Antibody Fv edits against bacterial acyl carrier protein

The target is bacterial acyl carrier protein: MSVEDKVKKIIAEKLGVEIDKVVPEASFVDDLGADSLDLVELIMSMEEEFETDISDEVAEKLLTVKDVIDYINSH

The starting Fv, with heavy (HC) and light (LC) chains each numbered sequentially: VH: QVQLVQSGAEVKKPGASVKVSCKASGYTFTKYIDHWVRQAPGQGLEWMGYIPHNPHLTEYNQKFKDRVTMTRDTSTSTVYMELSSLRSEDTAVYYCARYDVSDSSIQYWGQGTLVTVSS VL: DVVMTQSPLSLPVTLGQPASISCRSSQSLVGRNGNTNLHWFQQRPGQSPRRLIYKVSNRASGVPDRFSGSGSGTDFTLKISRVEAEDVGVYYCSQTVSSRPTFGGGTKVEIK

All structures and binding effects described here are predicted by computation, not measured.

1. What does HC N54W do in CDR-H2? The mutant is predicted to bind far more tightly. Asparagine touches only target D56, whereas tryptophan also reaches V40, I43, M44, E47 and A59 and hydrogen-bonds to the target's I54 backbone. The large ring probably buries a hydrophobic patch that asparagine cannot cover. The edit is kept.

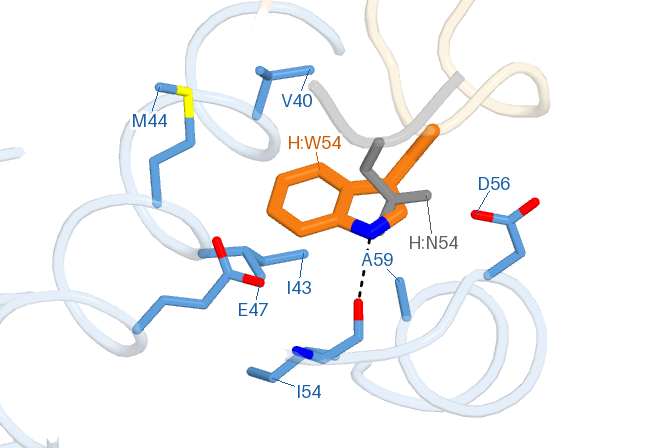
HC N54W, with the old side chain gray, the new one orange, and target V40, I43, M44, E47, I54, D56 and A59 blue. Only one of the repeated predictions is pictured each time, with dashes for its possible hydrogen bonds; a bond that most other predictions lack is treated as absent in the text.

2. How does HC V101L + LC N33Q fare? It scores above the best design so far, and both edits carry forward. In CDR-H3, leucine meets target E41 and M44, as valine does. In CDR-L1, asparagine only grazes target E13, while the longer glutamine hydrogen-bonds to target E41, which loses its bond to HC Y99. Either edit could supply the gain.

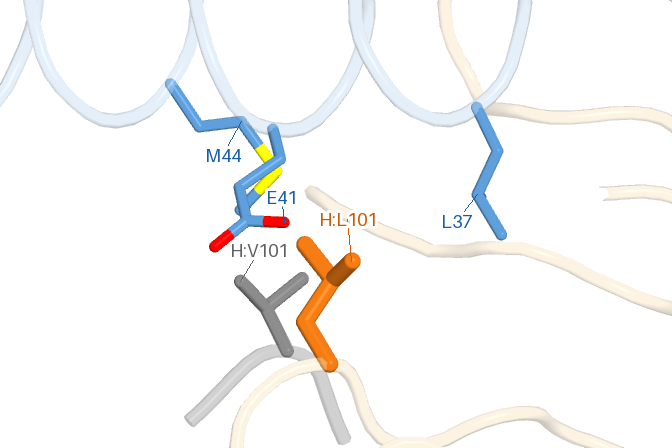
HC V101L beside target L37, E41 and M44.

3. What follows from HC H53N+Y99Q? The pair is strongly disfavored by the calculation. Position 53 in CDR-H2 loses a faint touch on target D56, and position 99 in CDR-H3 loses its ring contact with target L37. The salt bridge from HC R72 to target D56 also goes. Uncovering L37 may matter, but the edits are not separated.

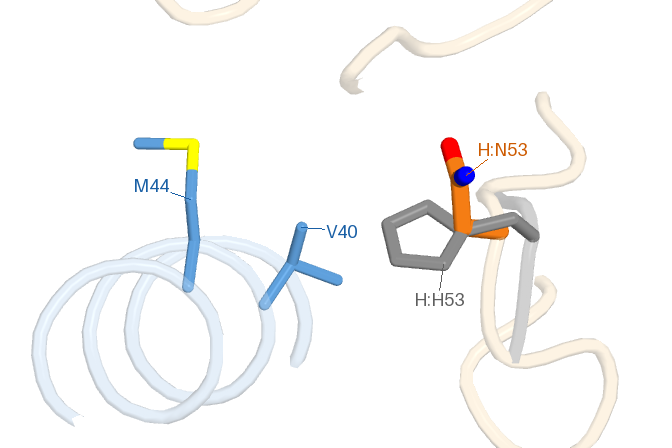
HC H53N with target V40 and M44.

4. Does HC T58N matter? The mutant scores about level with the best design so far and is not kept. Neither side chain at this CDR-H2 position holds on to the target, which probably explains the tolerance, although neighboring HC L57 loses contact with target S36.

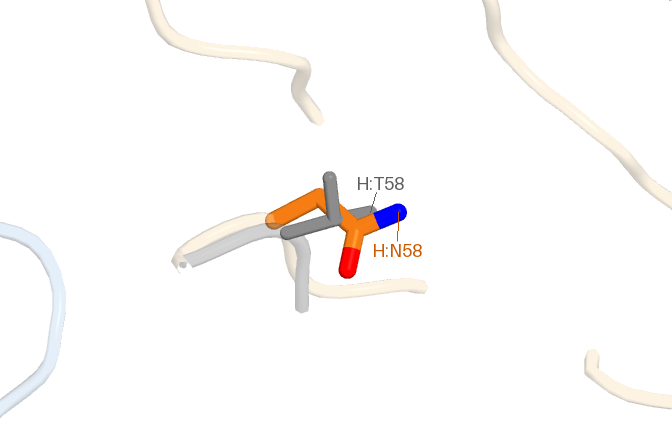
HC T58N, with no target residue near enough to draw.

5. What happens with HC W54M? Predicted binding is much weaker. Methionine still meets target V40 and I43 but gives up M44, E47, D56, A59 and the bond to the I54 backbone. Hydrophobicity alone seems insufficient without tryptophan's broad ring and hydrogen-bond donor.

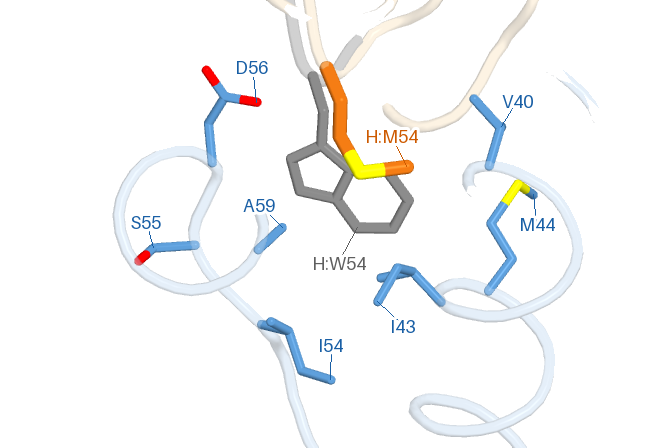
HC W54M among target V40, I43, M44, I54, S55, D56 and A59.

6. How does the complex respond to HC L57P in CDR-H2? The edit is predicted to destabilize it greatly. Leucine rests against target S36, L39 and V40, while the mutant cannot be placed reliably, so its contacts are unknown. Proline may both shorten the reach and distort the loop.

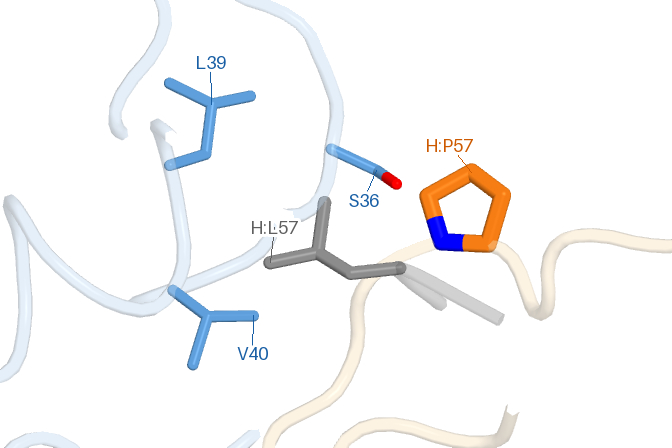
HC L57P overlaid on the earlier pose, with target S36, L39 and V40.

7. What about HC L57I+Y99D? This is a far poorer predicted binder, with no dependable binding geometry. The edits reshape the side chain facing target S36, L39 and V40 and replace the ring on target L37 with a carboxylate. Negative charge could suit this acidic target badly, but the pair cannot establish that.

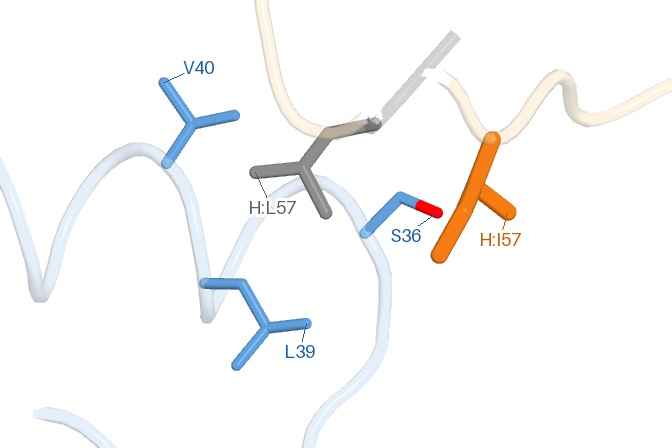
HC L57I near target S36, L39 and V40.

8. What is the effect of LC R32L in CDR-L1? It scores far below the best design so far. Arginine forms a salt bridge with target D38 and hydrogen-bonds to the backbone of target L15 and G33. Leucine can do neither and merely lies against L15, so the lost polar anchoring is the likely cost.

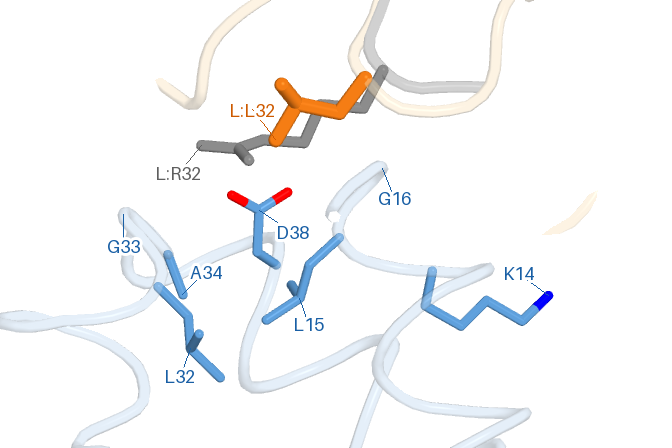
LC R32L with target K14, L15, G16, L32, G33, A34 and D38.

9. Where does HC H53E+E59N, both in CDR-H2, leave the design? It is predicted to bind more weakly. The new glutamate sits near the like charge of target E47, while asparagine at 59 only brushes target S36 and loses the hydrogen bond to it. Repulsion, the missing bond or both could be responsible.

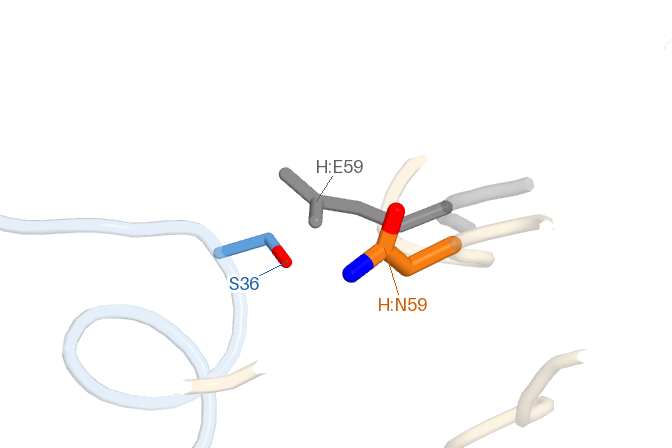
HC E59N beside target S36.

10. What comes of HC W54G? The calculation strongly disfavors it. With no side chain, glycine leaves target V40, I43, M44 and A59, drops the I54 backbone bond and hardly reaches E47 and D56. The binder also shifts on the target, suggesting that tryptophan helps fix its position.

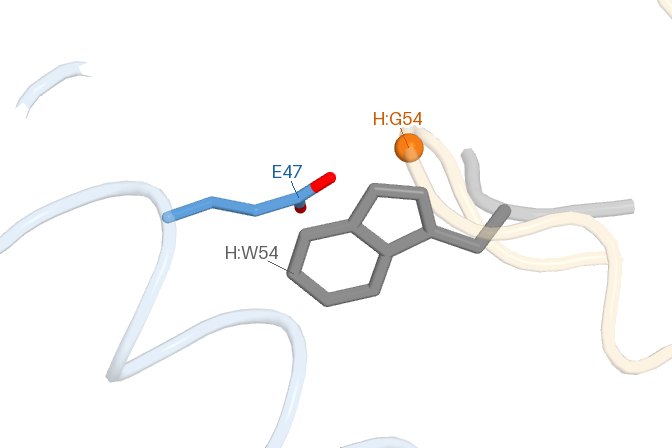
HC W54G and target E47, with the earlier binder overlaid on the new pose.

11. How does HC K31Y + LC T96S compare? It is a poorer predicted binder. In CDR-H1, tyrosine keeps contact with target M44 but replaces lysine's salt bridge to target E47 with a hydrogen bond. The CDR-L3 position has no lasting target contact either way. Lost positive charge is a plausible cause, though neither edit is tested alone.

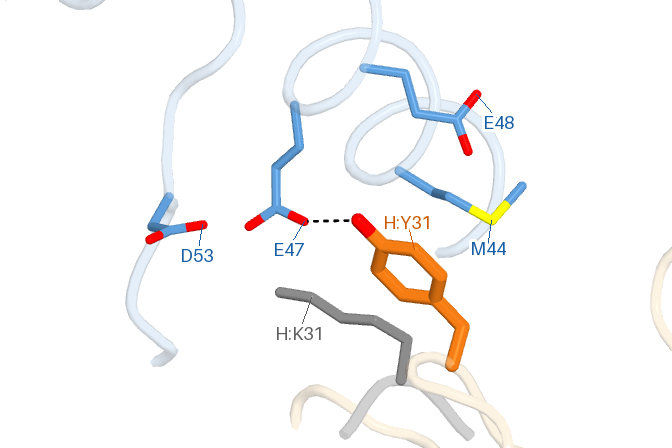
HC K31Y with target M44, E47, E48 and D53.

12. What does HC P55V change in CDR-H2? The mutant is predicted to bind much more weakly. Proline only skims target D56, and valine gains a backbone hydrogen bond there. However, HC W54 loses its hold on target I54 and A59, and HC Y50 its bond to target S36. Proline probably shapes the loop for its neighbors.

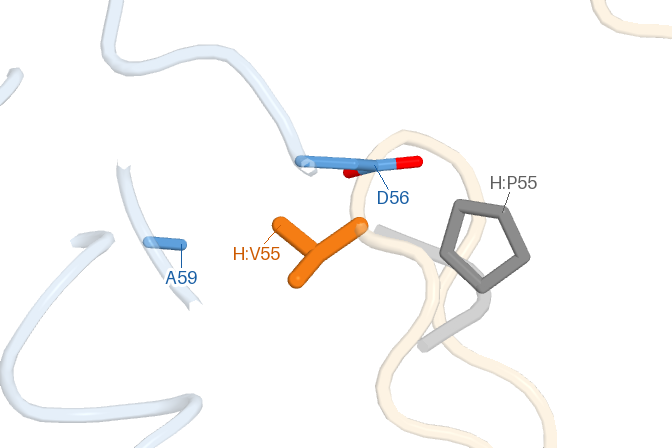
HC P55V with target D56 and A59, the earlier binder overlaid on the new pose.

13. And HC P52L, in the same loop? It scores far below the best design so far. Proline sits against target V40, and the leucine mutant yields no trustworthy pose to inspect. A larger side chain may crowd this spot, or the loop may need proline's rigidity.

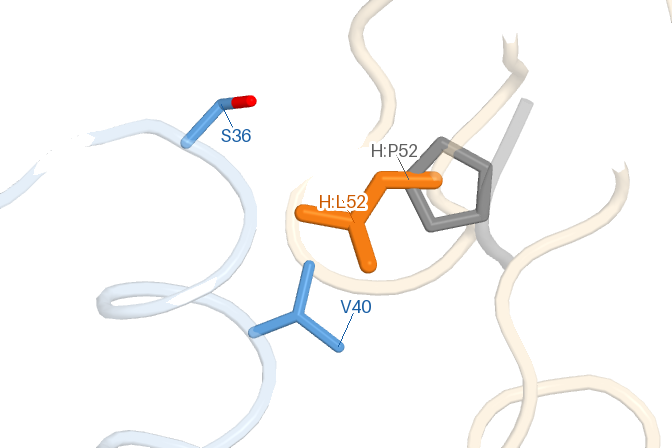
HC P52L overlaid on the earlier pose, with target S36 and V40.

14. Does HC Y99F make a difference? Predicted binding is essentially unchanged, and tyrosine stays. Both rings lie against target L37, so the hydroxyl appears dispensable in this design.

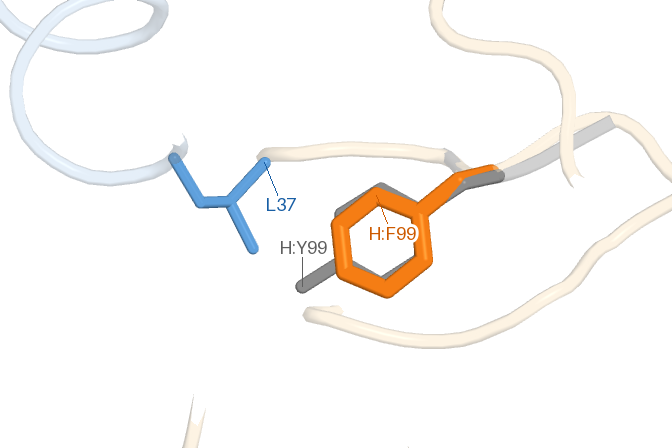
HC Y99F beside target L37.

15. How does HC P55I turn out? It is predicted to destabilize the complex severely. Isoleucine reaches target V40, I43, D56 and A59, far beyond proline's light touch. Yet, as with valine, HC W54 loses its bond to target I54 and HC Y50 its bond to target S36. The added contacts apparently cannot repay the disturbance to the loop.

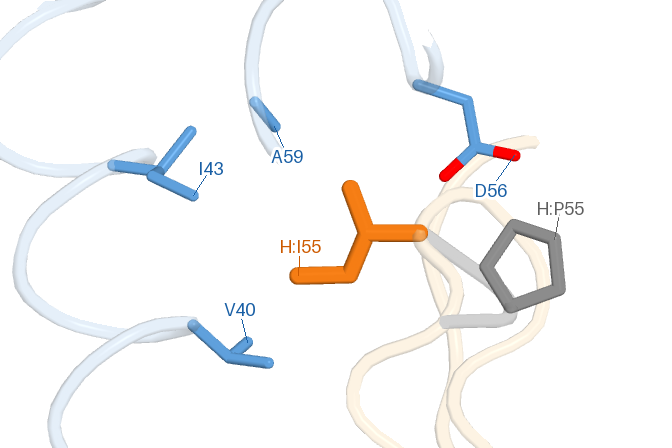
HC P55I among target V40, I43, D56 and A59.

16. What does HC L57I do on its own? It makes a far poorer predicted binder. The side chain leaves target S36, L39 and V40 for the acidic D56 and E60, suggesting that branching next to the backbone fits leucine's site badly. This edit could account for mutant 7, leaving the effect of HC Y99D unresolved.

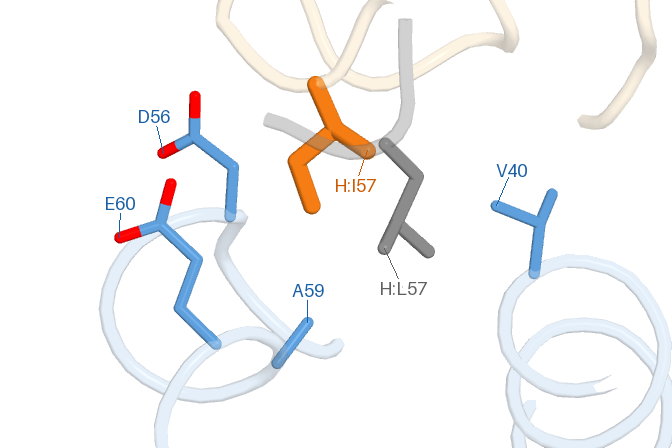
HC L57I with target V40, D56, A59 and E60, the earlier binder overlaid on the new pose.

17. What results from HC I33P in CDR-H1? The mutant is a better predicted binder, and the edit is kept. Proline touches target L37 and V40 more lightly than isoleucine, while HC Y32 settles against target M44 and HC P55 against target D56. Its own contacts do not explain the gain, which may come from loop shape.

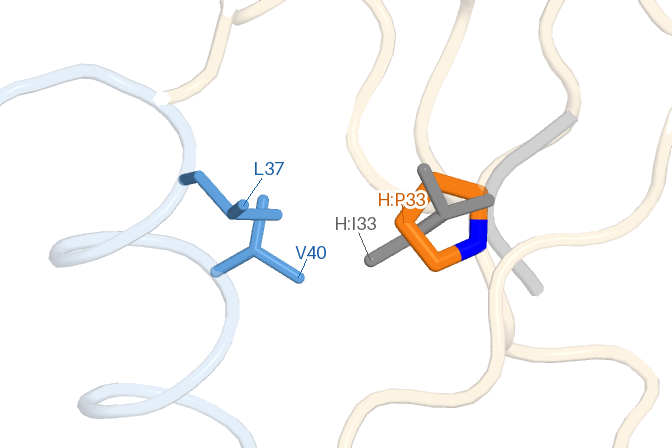
HC I33P beside target L37 and V40.

18. How does HC P52R fare? It is heavily disfavored by the calculation. A long, charged side chain replaces the proline on target V40, and no reliable arrangement of the complex emerges. As with leucine here, excess bulk or lost rigidity may be the reason.

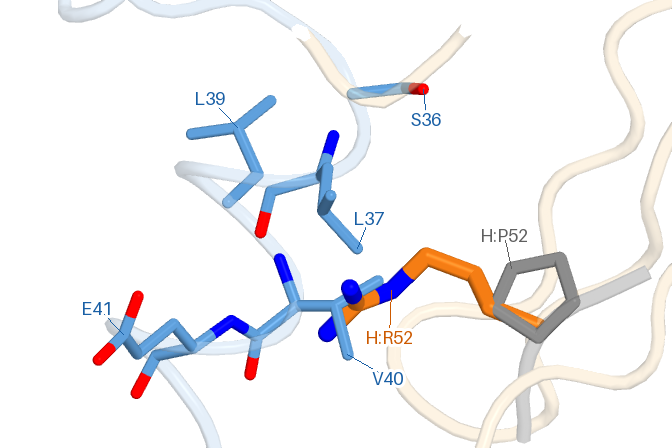
HC P52R overlaid on the earlier pose, with target S36, L37, L39, V40 and E41.

The best design overall is mutant 17, which carries HC I33P+N54W+V101L + LC N33Q and is predicted, with a confidently modelled interface, to bind far more tightly than the start.

Its sequence: VH: QVQLVQSGAEVKKPGASVKVSCKASGYTFTKYPDHWVRQAPGQGLEWMGYIPHWPHLTEYNQKFKDRVTMTRDTSTSTVYMELSSLRSEDTAVYYCARYDLSDSSIQYWGQGTLVTVSS VL: DVVMTQSPLSLPVTLGQPASISCRSSQSLVGRQGNTNLHWFQQRPGQSPRRLIYKVSNRASGVPDRFSGSGSGTDFTLKISRVEAEDVGVYYCSQTVSSRPTFGGGTKVEIK

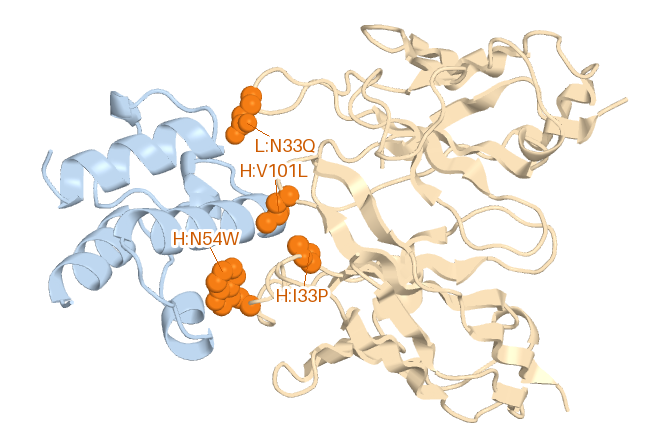
The final complex, with the target pale blue, the binder pale orange and side chains that differ from the start as orange spheres.

The predictions favor a binder that covers the target's hydrophobic helical surface around V40, I43 and M44. The clearest gain comes from tryptophan at HC 54, whose broad ring also bonds to the target's I54 backbone. Around it, they favor leucine at HC 57 and proline at HC 33, 52 and 55, probably for loop shape. Either tyrosine or phenylalanine serves at HC 99, over target L37. HC L101 and LC Q33 are supported only as a pair, and the glutamine's bond to target E41 is not among the final contacts.

At the acidic rim, the predictions favor positive side chains: arginine at LC 32 for target D38 and, less certainly, lysine at HC 31 for target E47 and D53. HC Y50 and E59 supply hydrogen bonds to target S36. The calculations argue against shrinking HC W54, swapping HC L57 even for its isomer, replacing the CDR-H2 prolines with bulkier residues, making LC 32 nonpolar and, tentatively, placing negative charge near target E47.